# Mutating a minibinder against a Corynebacterium DUF559 domain-containing protein

Target, the DUF559 domain-containing protein: MPDGLDPLLVRAVQLVDCVRRHLQVSPDALLEAAWGRVDRPWLLKVLNLSSRFADSPRETELRLLLQTVTKARQLELGEQVPVYRGRRLVTTFDFAIEPLNLGIMYDGQHHWEYDQRQKDARINLDLALEGWTVVRFAAATFHVVVPRMVELLDR

Starting binder: MSEEEKEMDQVIEFLEKLADESGVPPLVNAIVKALRRIKKGEAEGSVTPAAYLKWLKELLKEEIK

Here is the predicted structure of the unmutated complex.
């Protein structure tokens, strides 16, 4: 009995996210092409879960996992949320729960270059000054996304 | 044939070969049809092909070498 994500649904949303992000295929164009071939209620569910902003299949999976937690708590999950100090862009979060000033990032690969570490330290300082809490997930910590977010949001 | 058209053809060929292995063949086939319509100018769309080939291959590569 699944209490989590259906793997076939995740695969479908990943495929649709990819084509929406990189091929600019509209939901209407896909619905029209699918006429008579794909169960329509199922496809509408896939499209409702899809996004134009995912940069990788892992980001799609992360979004869907985060949404299981946020929807249960009537919180909206923002995507590609910029943070400013004055008119200067500090960073853009992959996801955010804006009423909680909670930013969420996925670090798909490490960048351990010196310049990147200096930039991250400065960004973290600016984010702290703007009152943001930042949570970062990576490939090694991907399996704890749901329990960590539940713990964070229920405290 | 433009570079963008060649890359679209590569995406379509990749998807056609992998439709049955995707776990969701009817959806993959619908995506192919939508892409062909965009290629023919019968639907709205634009293409930045190199990134999506990489993404599709990453998504499906555990089933394909």
């Amino acid at each position: 009995m699944p209490d989590g994500l259906d793997p076939l649904l995740v695969r479908a949303v990943q495929l649709v996210d990819c084509v929406r992000r990189h091929l600019q295929v509209s939901p209407d164009a896909l619905l029209e092409a699918a006429w008579g071939r794909v169960d329509r209620p199922w496809l509408l569910k896939v499209l409702n879960l899809s996004s134009r902003f995912a940069d990788s299949p892992r980001e799609t999976e992360l979004r869907l996992l985060l949404q299981t937690v946020t929807k249960a708590r009537q919180l909206e999950l923002g995507e590609q949320v910029p943070v400013y100090r004055g008119r200067r862009l500090v960073t853009t979060f992959d996801f955010a729960i804006e009423p909680l000033n909670l930013g969420i990032m996925y670090d798909g690969q490490h960048h351990w270059e010196y310049d990147q570490r200096q930039k991250d330290a400065r960004i973290n300082l600016d984010l702290a000054l703007e009152g943001w809490t930042v949570v970062r997930f990576a490939a090694a910590t991907f399996h704890v996304v749901v329990p960590r977010m539940v713990e964070l949001l229920d405290r | 044939m433009s570079e963008e058209e060649k890359e679209m053809d590569q995406v379509i060929e990749f998807l056609e070969k992998l439709a049955d292995e995707s776990g969701v063949p009817p959806l993959v086939n619908a995506i192919v049809k939508a892409l062909r319509r965009i290629k023919k100018g019968e639907a709205e769309g634009s293409v930045t092909p190199a990134a999506y080939l990489k993404w599709l291959k990453e998504l499906l590569k555990e089933e394909i070498k």

All structures and outcomes here were computed, and none was measured experimentally.

1. The first candidate carried Leu35→Val and Gly45→Leu, and its predicted binding worsened relative to the start. Val35, in the binder's second helix, still lay against target Leu23, as did the new loop residue Leu45. Elsewhere, binder Arg37 lost its salt bridge to target Glu32. Valine is shorter than leucine and less comfortable in a helix, which may have mattered, but neither mutation was isolated.

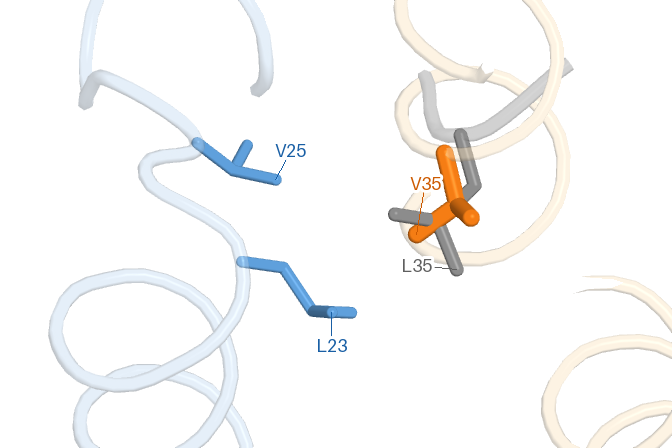
Leu35→Val beside target Leu23 and Val25, with the old side chain gray, the new one orange and target residues blue. Here and below, any dashes link polar atoms that lie close in one sampled model; the description keeps to bonds found in a majority of the models.

2. Predicted affinity for the Ala30→Met, Ser46→Met variant went down. In helix 2, Ala30 had rested on target Ala34, while methionine also reached target Leu30, Ala33, Val38 and Leu43. Loop position 46 kept its backbone hydrogen bond to target Leu23. The added packing did not explain the loss, and the start remained the running best.

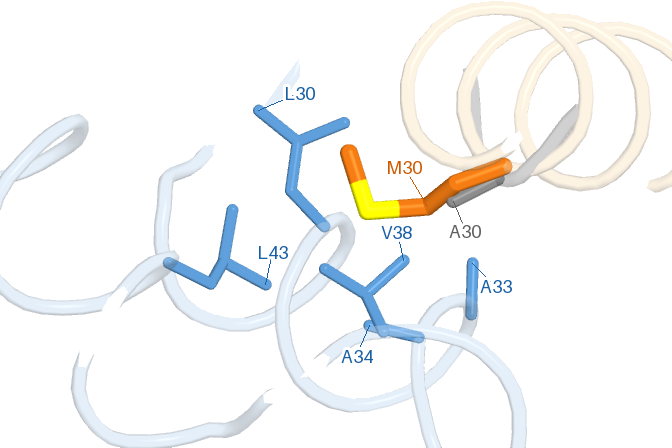
Ala30→Met with target Leu30, Ala33, Ala34, Val38 and Leu43.

3. In the Asn29→Asp, Tyr52→Thr variant, the binder's modelled hold was stronger. Thr52, in helix 3, kept tyrosine's contacts with target Cys18 and Leu23 but left His22, and binder Trp55 gained a hydrogen bond to the backbone of target Gln14. In helix 2, Asn29 had lacked a steady partner, whereas Asp29 grazed target Arg37. Either reduced crowding or charge attraction could have helped. Both mutations were carried forward.

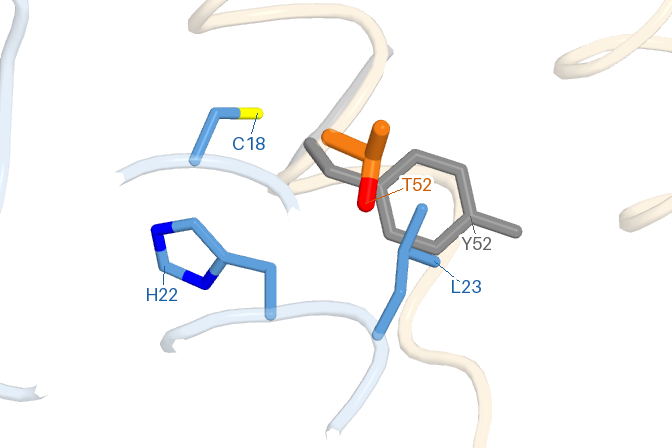
Tyr52→Thr with target Cys18, His22 and Leu23.

4. The variant with Ala30→Leu, Ile31→Arg, Gly45→Asp and Ala51→Lys, assessed against the target, showed a large predicted loss in affinity. It could not be placed reliably, so its contacts were unknown. Previously, Ala30 and Ala51 had sat against target Ala34 and His22, and Ile31 had skimmed target Leu15, Val19 and Leu30. Arginine would plausibly suit that nonpolar patch poorly, though any of the four could have contributed.

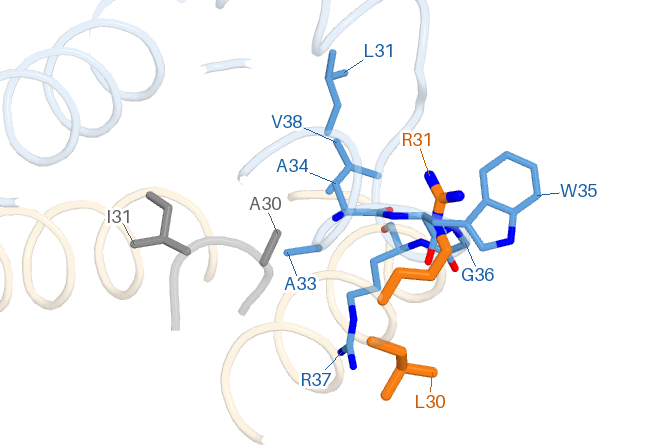
Ala30→Leu and Ile31→Arg laid onto the earlier pose, near target Ala33, Ala34, Arg37 and Val38.

5. Against the running best, Gly23→Val, Leu35→Asn, Ile38→Phe and Ser46→Phe together were predicted to bind far worse. No trustworthy complex emerged. Binder Leu35 had leaned on target Leu23, while the other three positions had made only glancing contact. Polar asparagine may have spoiled that hydrophobic pairing, and the bulkier replacements may not have fitted.

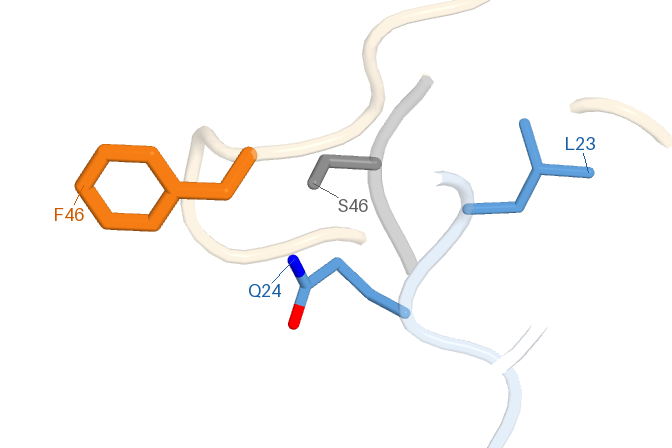
Ser46→Phe laid onto the earlier pose, beside target Leu23 and Gln24.

6. Next came Leu27→Phe with Trp55→Met, and predicted binding worsened sharply. Leu27, in helix 2, had nestled against target Ala12, Val16 and Trp42, while Trp55 had covered a broad target surface including Cys18, His22 and Pro57. The binder now docked differently, with Phe27 on target Leu23 and Val25 and Met55 only brushing target Leu15. Altering both anchors at once apparently undid the original arrangement.

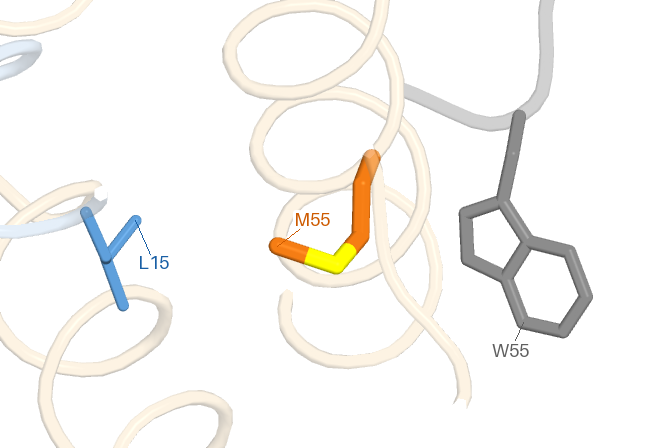
Trp55→Met near target Leu15, with the old binder laid onto the new pose.

7. Predicted affinity for the Val24→Ala, Glu63→Asp variant fell. Loop residue Val24 had pressed against target Trp42, which alanine hardly reached. Asp63, in helix 3, kept the salt bridge to target Arg11 but not the packing, and binder Ser22 lost its backbone hydrogen bond to that arginine. Poorer coverage of the tryptophan ring was a likely cause.

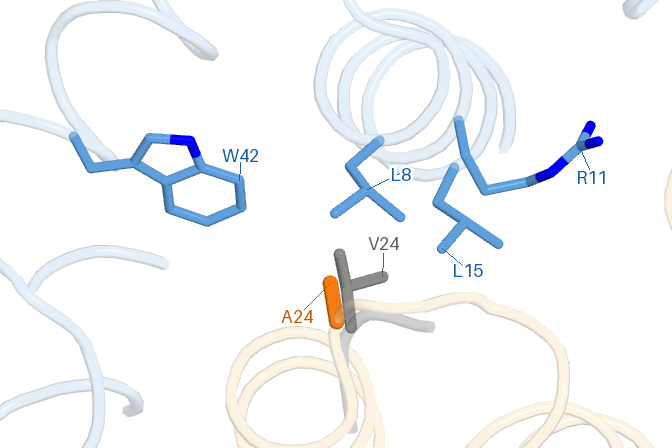
Val24→Ala with target Leu8, Arg11, Leu15 and Trp42.

8. With Leu18→Asp and Arg37→Lys, the binder's computed hold was about unchanged. Position 18, in helix 1, had no steady target contact in either form. Lys37, in helix 2, formed a salt bridge with target Glu32, which arginine had only skirted, but binder Glu63 lost its bridge to target Arg11. These effects may have cancelled, and neither mutation was kept.

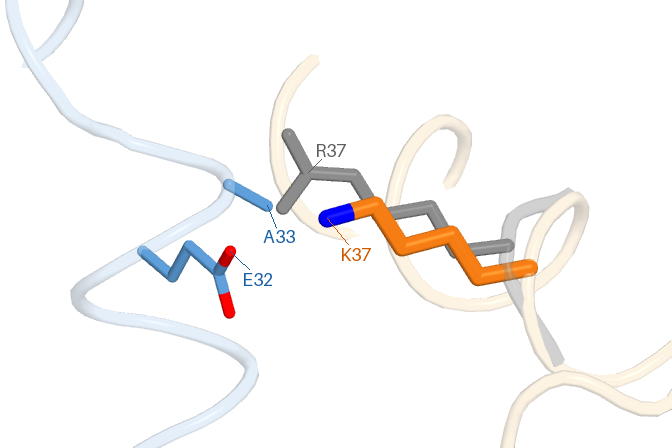
Binder Arg37→Lys with target Glu32 and Ala33.

9. The Ser46→Ile, Glu63→Asp variant showed essentially no change in predicted affinity. Like serine, Ile46 only grazed target His22, Leu23 and Gln24. Asp63 scarcely reached target Arg11, suggesting that glutamate's salt bridge there was dispensable. The running best stayed as it was.

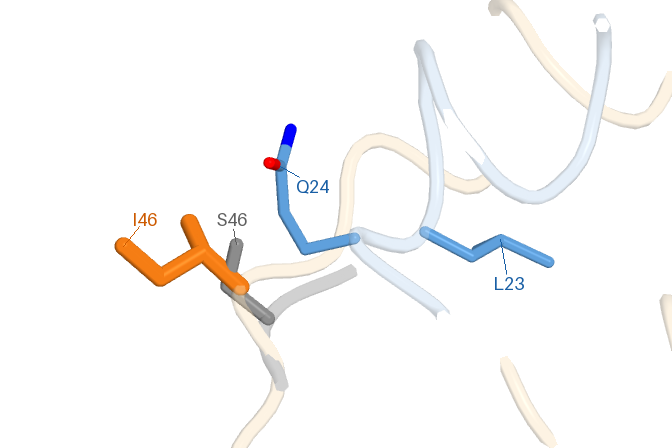
Ser46→Ile with target Leu23 and Gln24.

10. Compared with the running best, Pro26→Ile plus Lys54→Glu was predicted to be roughly equivalent. Ile26, in helix 2, settled against target Arg37 and Val38, which proline had hardly touched, but binder Leu27 lost contact with target Val16. Position 54, in helix 3, had no steady partner with either charge. One contact seemed to have been traded for another, and the pair was dropped.

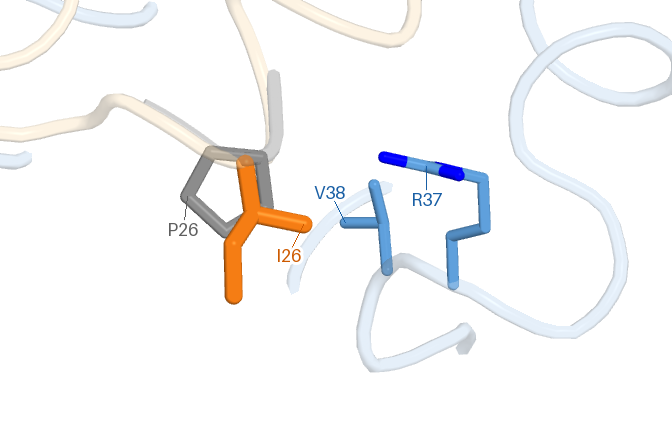
Pro26→Ile with target Arg37 and Val38.

11. This candidate combined Val24→Gln, Ser46→Arg, Thr52→Glu and Trp55→Glu, and expected binding became much worse. Binder Gln24 kept contact with target Trp42 and added a hydrogen bond to the backbone of target Leu8, while Arg46 found no partner. Glu52 exchanged packing against target Cys18 and Leu23 for a hydrogen bond and contact with target His22. Glu55 gave up nearly all of tryptophan's contacts and lay near target Asp55. Lost packing and charge repulsion probably outweighed the new hydrogen bonds.

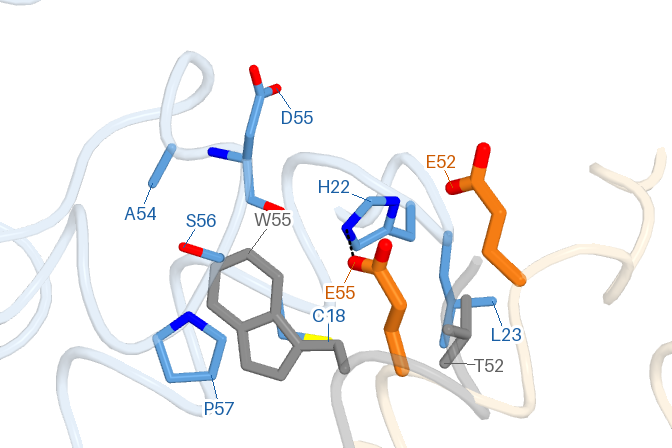
Trp55→Glu and Thr52→Glu with target Cys18, His22, Leu23, Asp55 and Pro57.

12. Predicted affinity for the Val24→Leu, Trp55→Arg variant went up. Leu24 retained target Trp42 and also reached target Leu8, Arg11 and Ala12. Arg55 covered much less surface than tryptophan, but touched target Ser56 and hydrogen-bonded to the backbone of target Asp55. Fuller hydrophobic packing and a positive charge near an aspartate were both plausible contributors. Both mutations joined the running best.

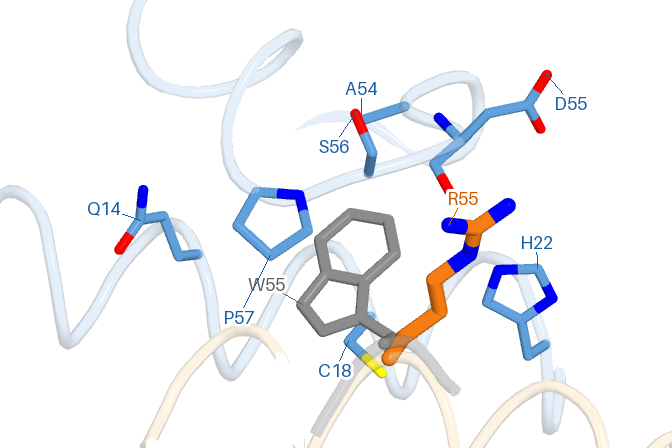
Trp55→Arg with target Gln14, Cys18, His22, Asp55, Ser56 and Pro57.

13. In the variant with Ser22→Ala, Leu35→Phe, Gly45→Asp and Ala51→Gln, the predicted hold was far weaker. Its placement was too uncertain to read contacts from. Beforehand, Ser22 in helix 1 had made a backbone hydrogen bond to target Arg11, and Leu35 and Ala51 had met target Leu23 and His22. Larger side chains may have crowded those two adjacent target residues.

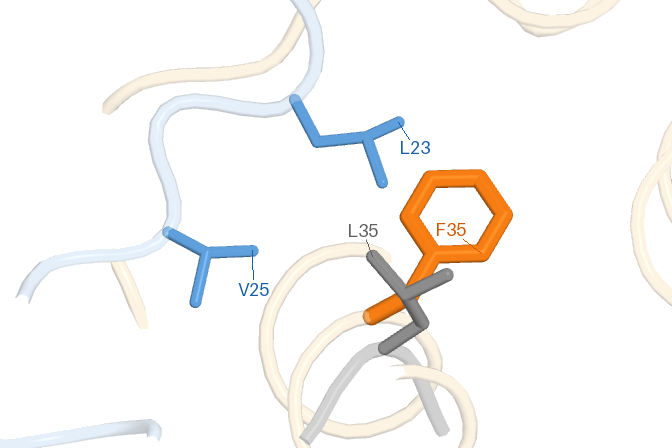
Leu35→Phe with target Leu23 and Val25.

14. Modelled against the target, the combination of Ser22→Asp, Ala34→Tyr, Leu35→Phe and Leu59→Phe gave a large loss in affinity. Again, no dependable binding mode was found. Binder Ala34 had lain just within reach of target Val25, Ala29 and Ala33, and Leu59, in helix 3, had contacted target Arg11, Gln14 and Leu15. Three new aromatic rings may have been more than this interface could accommodate.

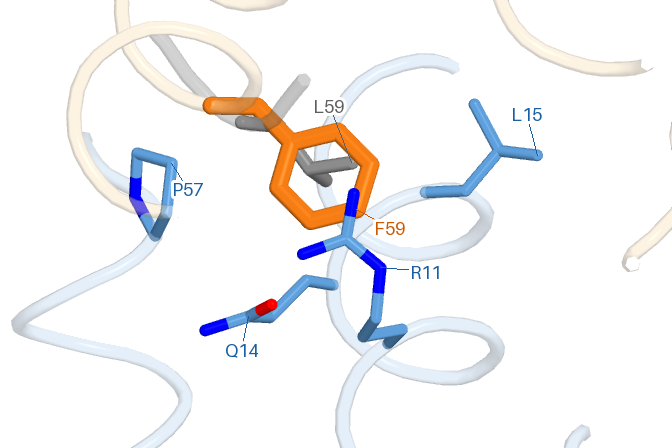
Leu59→Phe with target Arg11, Gln14, Leu15 and Pro57.

15. Relative to the running best, Lys33→Met, Ile38→Met, Thr48→Asp and Leu59→Met together were predicted to bind better. In helix 2, Met33 stayed on target Ala33 while removing a positive charge near target Arg37, and Met38 preserved contact with target Val25. Loop residue Asp48 kept the backbone pairing with target His22 but lost threonine's additional hydrogen bond. Met59 held target Gln14 and Leu15 and exchanged Arg11 for Pro57. Relieved repulsion and methionine's flexibility may have helped, and all four were carried forward.

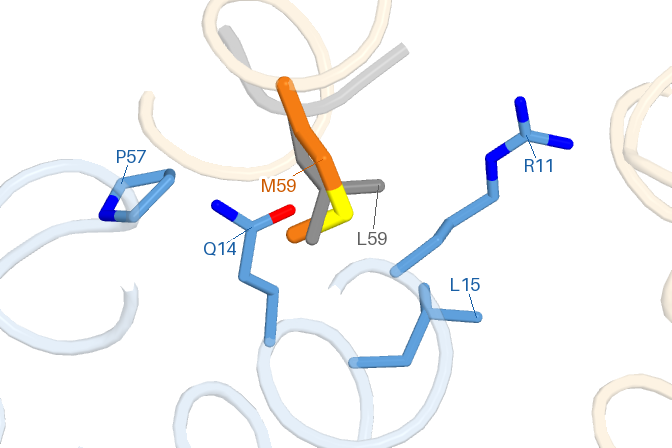
Leu59→Met with target Arg11, Gln14, Leu15 and Pro57.

16. Predicted affinity for the variant with Ser22→Asp, Leu27→Phe, Arg37→Leu and Val47→Asn dropped steeply. The binder had no convincing position on the target. Leu27 had fitted against target Ala12, Val16 and Trp42, and loop residue Val47 against target Leu23. A rigid ring at the first site and a polar amide at the second were reasonable suspects.

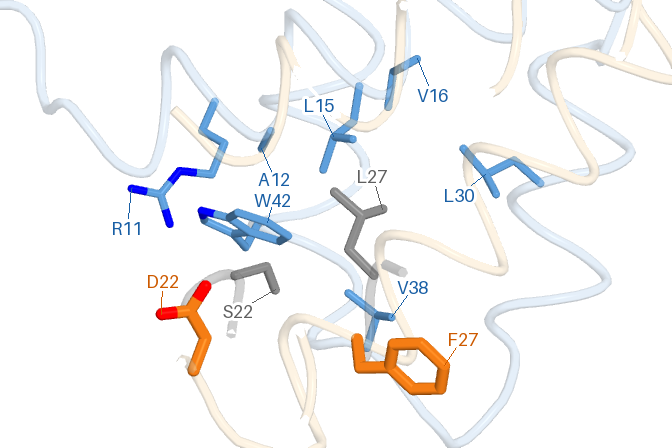
Leu27→Phe and Ser22→Asp laid onto the earlier pose, near target Arg11, Ala12, Val16 and Trp42.

17. In the Ala34→Val, Glu63→Asp variant, the modelled hold stayed about the same. Val34, in helix 2, firmed up alanine's faint contacts with target Val25, Ala29 and Leu30, but binder Met38 lost its contact with that valine, possibly offsetting the gain. Asp63 retained both packing and the salt bridge at target Arg11. Neither mutation was kept.

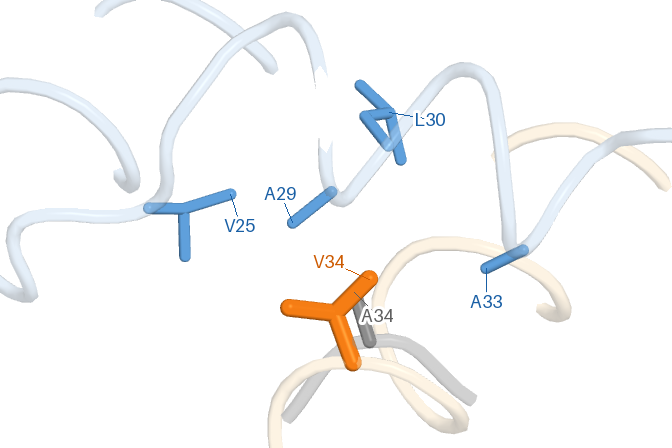
Ala34→Val with target Val25, Ala29, Leu30 and Ala33.

The overall best was candidate 15, which had a confidently modelled interface and was predicted to bind far better than the start. It carried Val24→Leu, Asn29→Asp, Lys33→Met, Ile38→Met, Thr48→Asp, Tyr52→Thr, Trp55→Arg and Leu59→Met.

Final binder: MSEEEKEMDQVIEFLEKLADESGLPPLVDAIVMALRRMKKGEAEGSVDPAATLKRLKEMLKEEIK

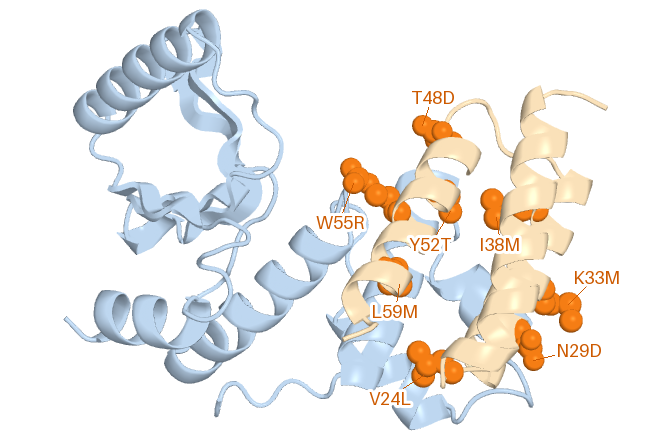
The final complex, with the target pale blue, the binder pale orange and side chains that differ from the start as orange spheres.

For this target, the predictions favored aliphatic side chains on the nonpolar patches: binder Leu24 and Leu27 around target Ala12 and Trp42, binder Leu35 and Val47 on target Leu23, and binder Met59 against target Leu15 and Pro57. They also favored small residues at binder positions 30, 51 and 52, and a loop whose backbone could hydrogen-bond to target His22 and Gln24. The preferred charges were complementary, with binder Arg55 at target Asp55, binder Glu62 at target Arg58, and a neutral residue at binder position 33. Binder Glu63 paired with target Arg11, although aspartate appeared tolerable there.

The predictions disfavored candidates with phenylalanine at binder position 27 or 35, polar replacements at 31, 35 or 47, alanine at 24, or glutamate at 55, and extra contacts alone did not guarantee a gain. Because every candidate changed several residues, these single-position preferences remained inferences.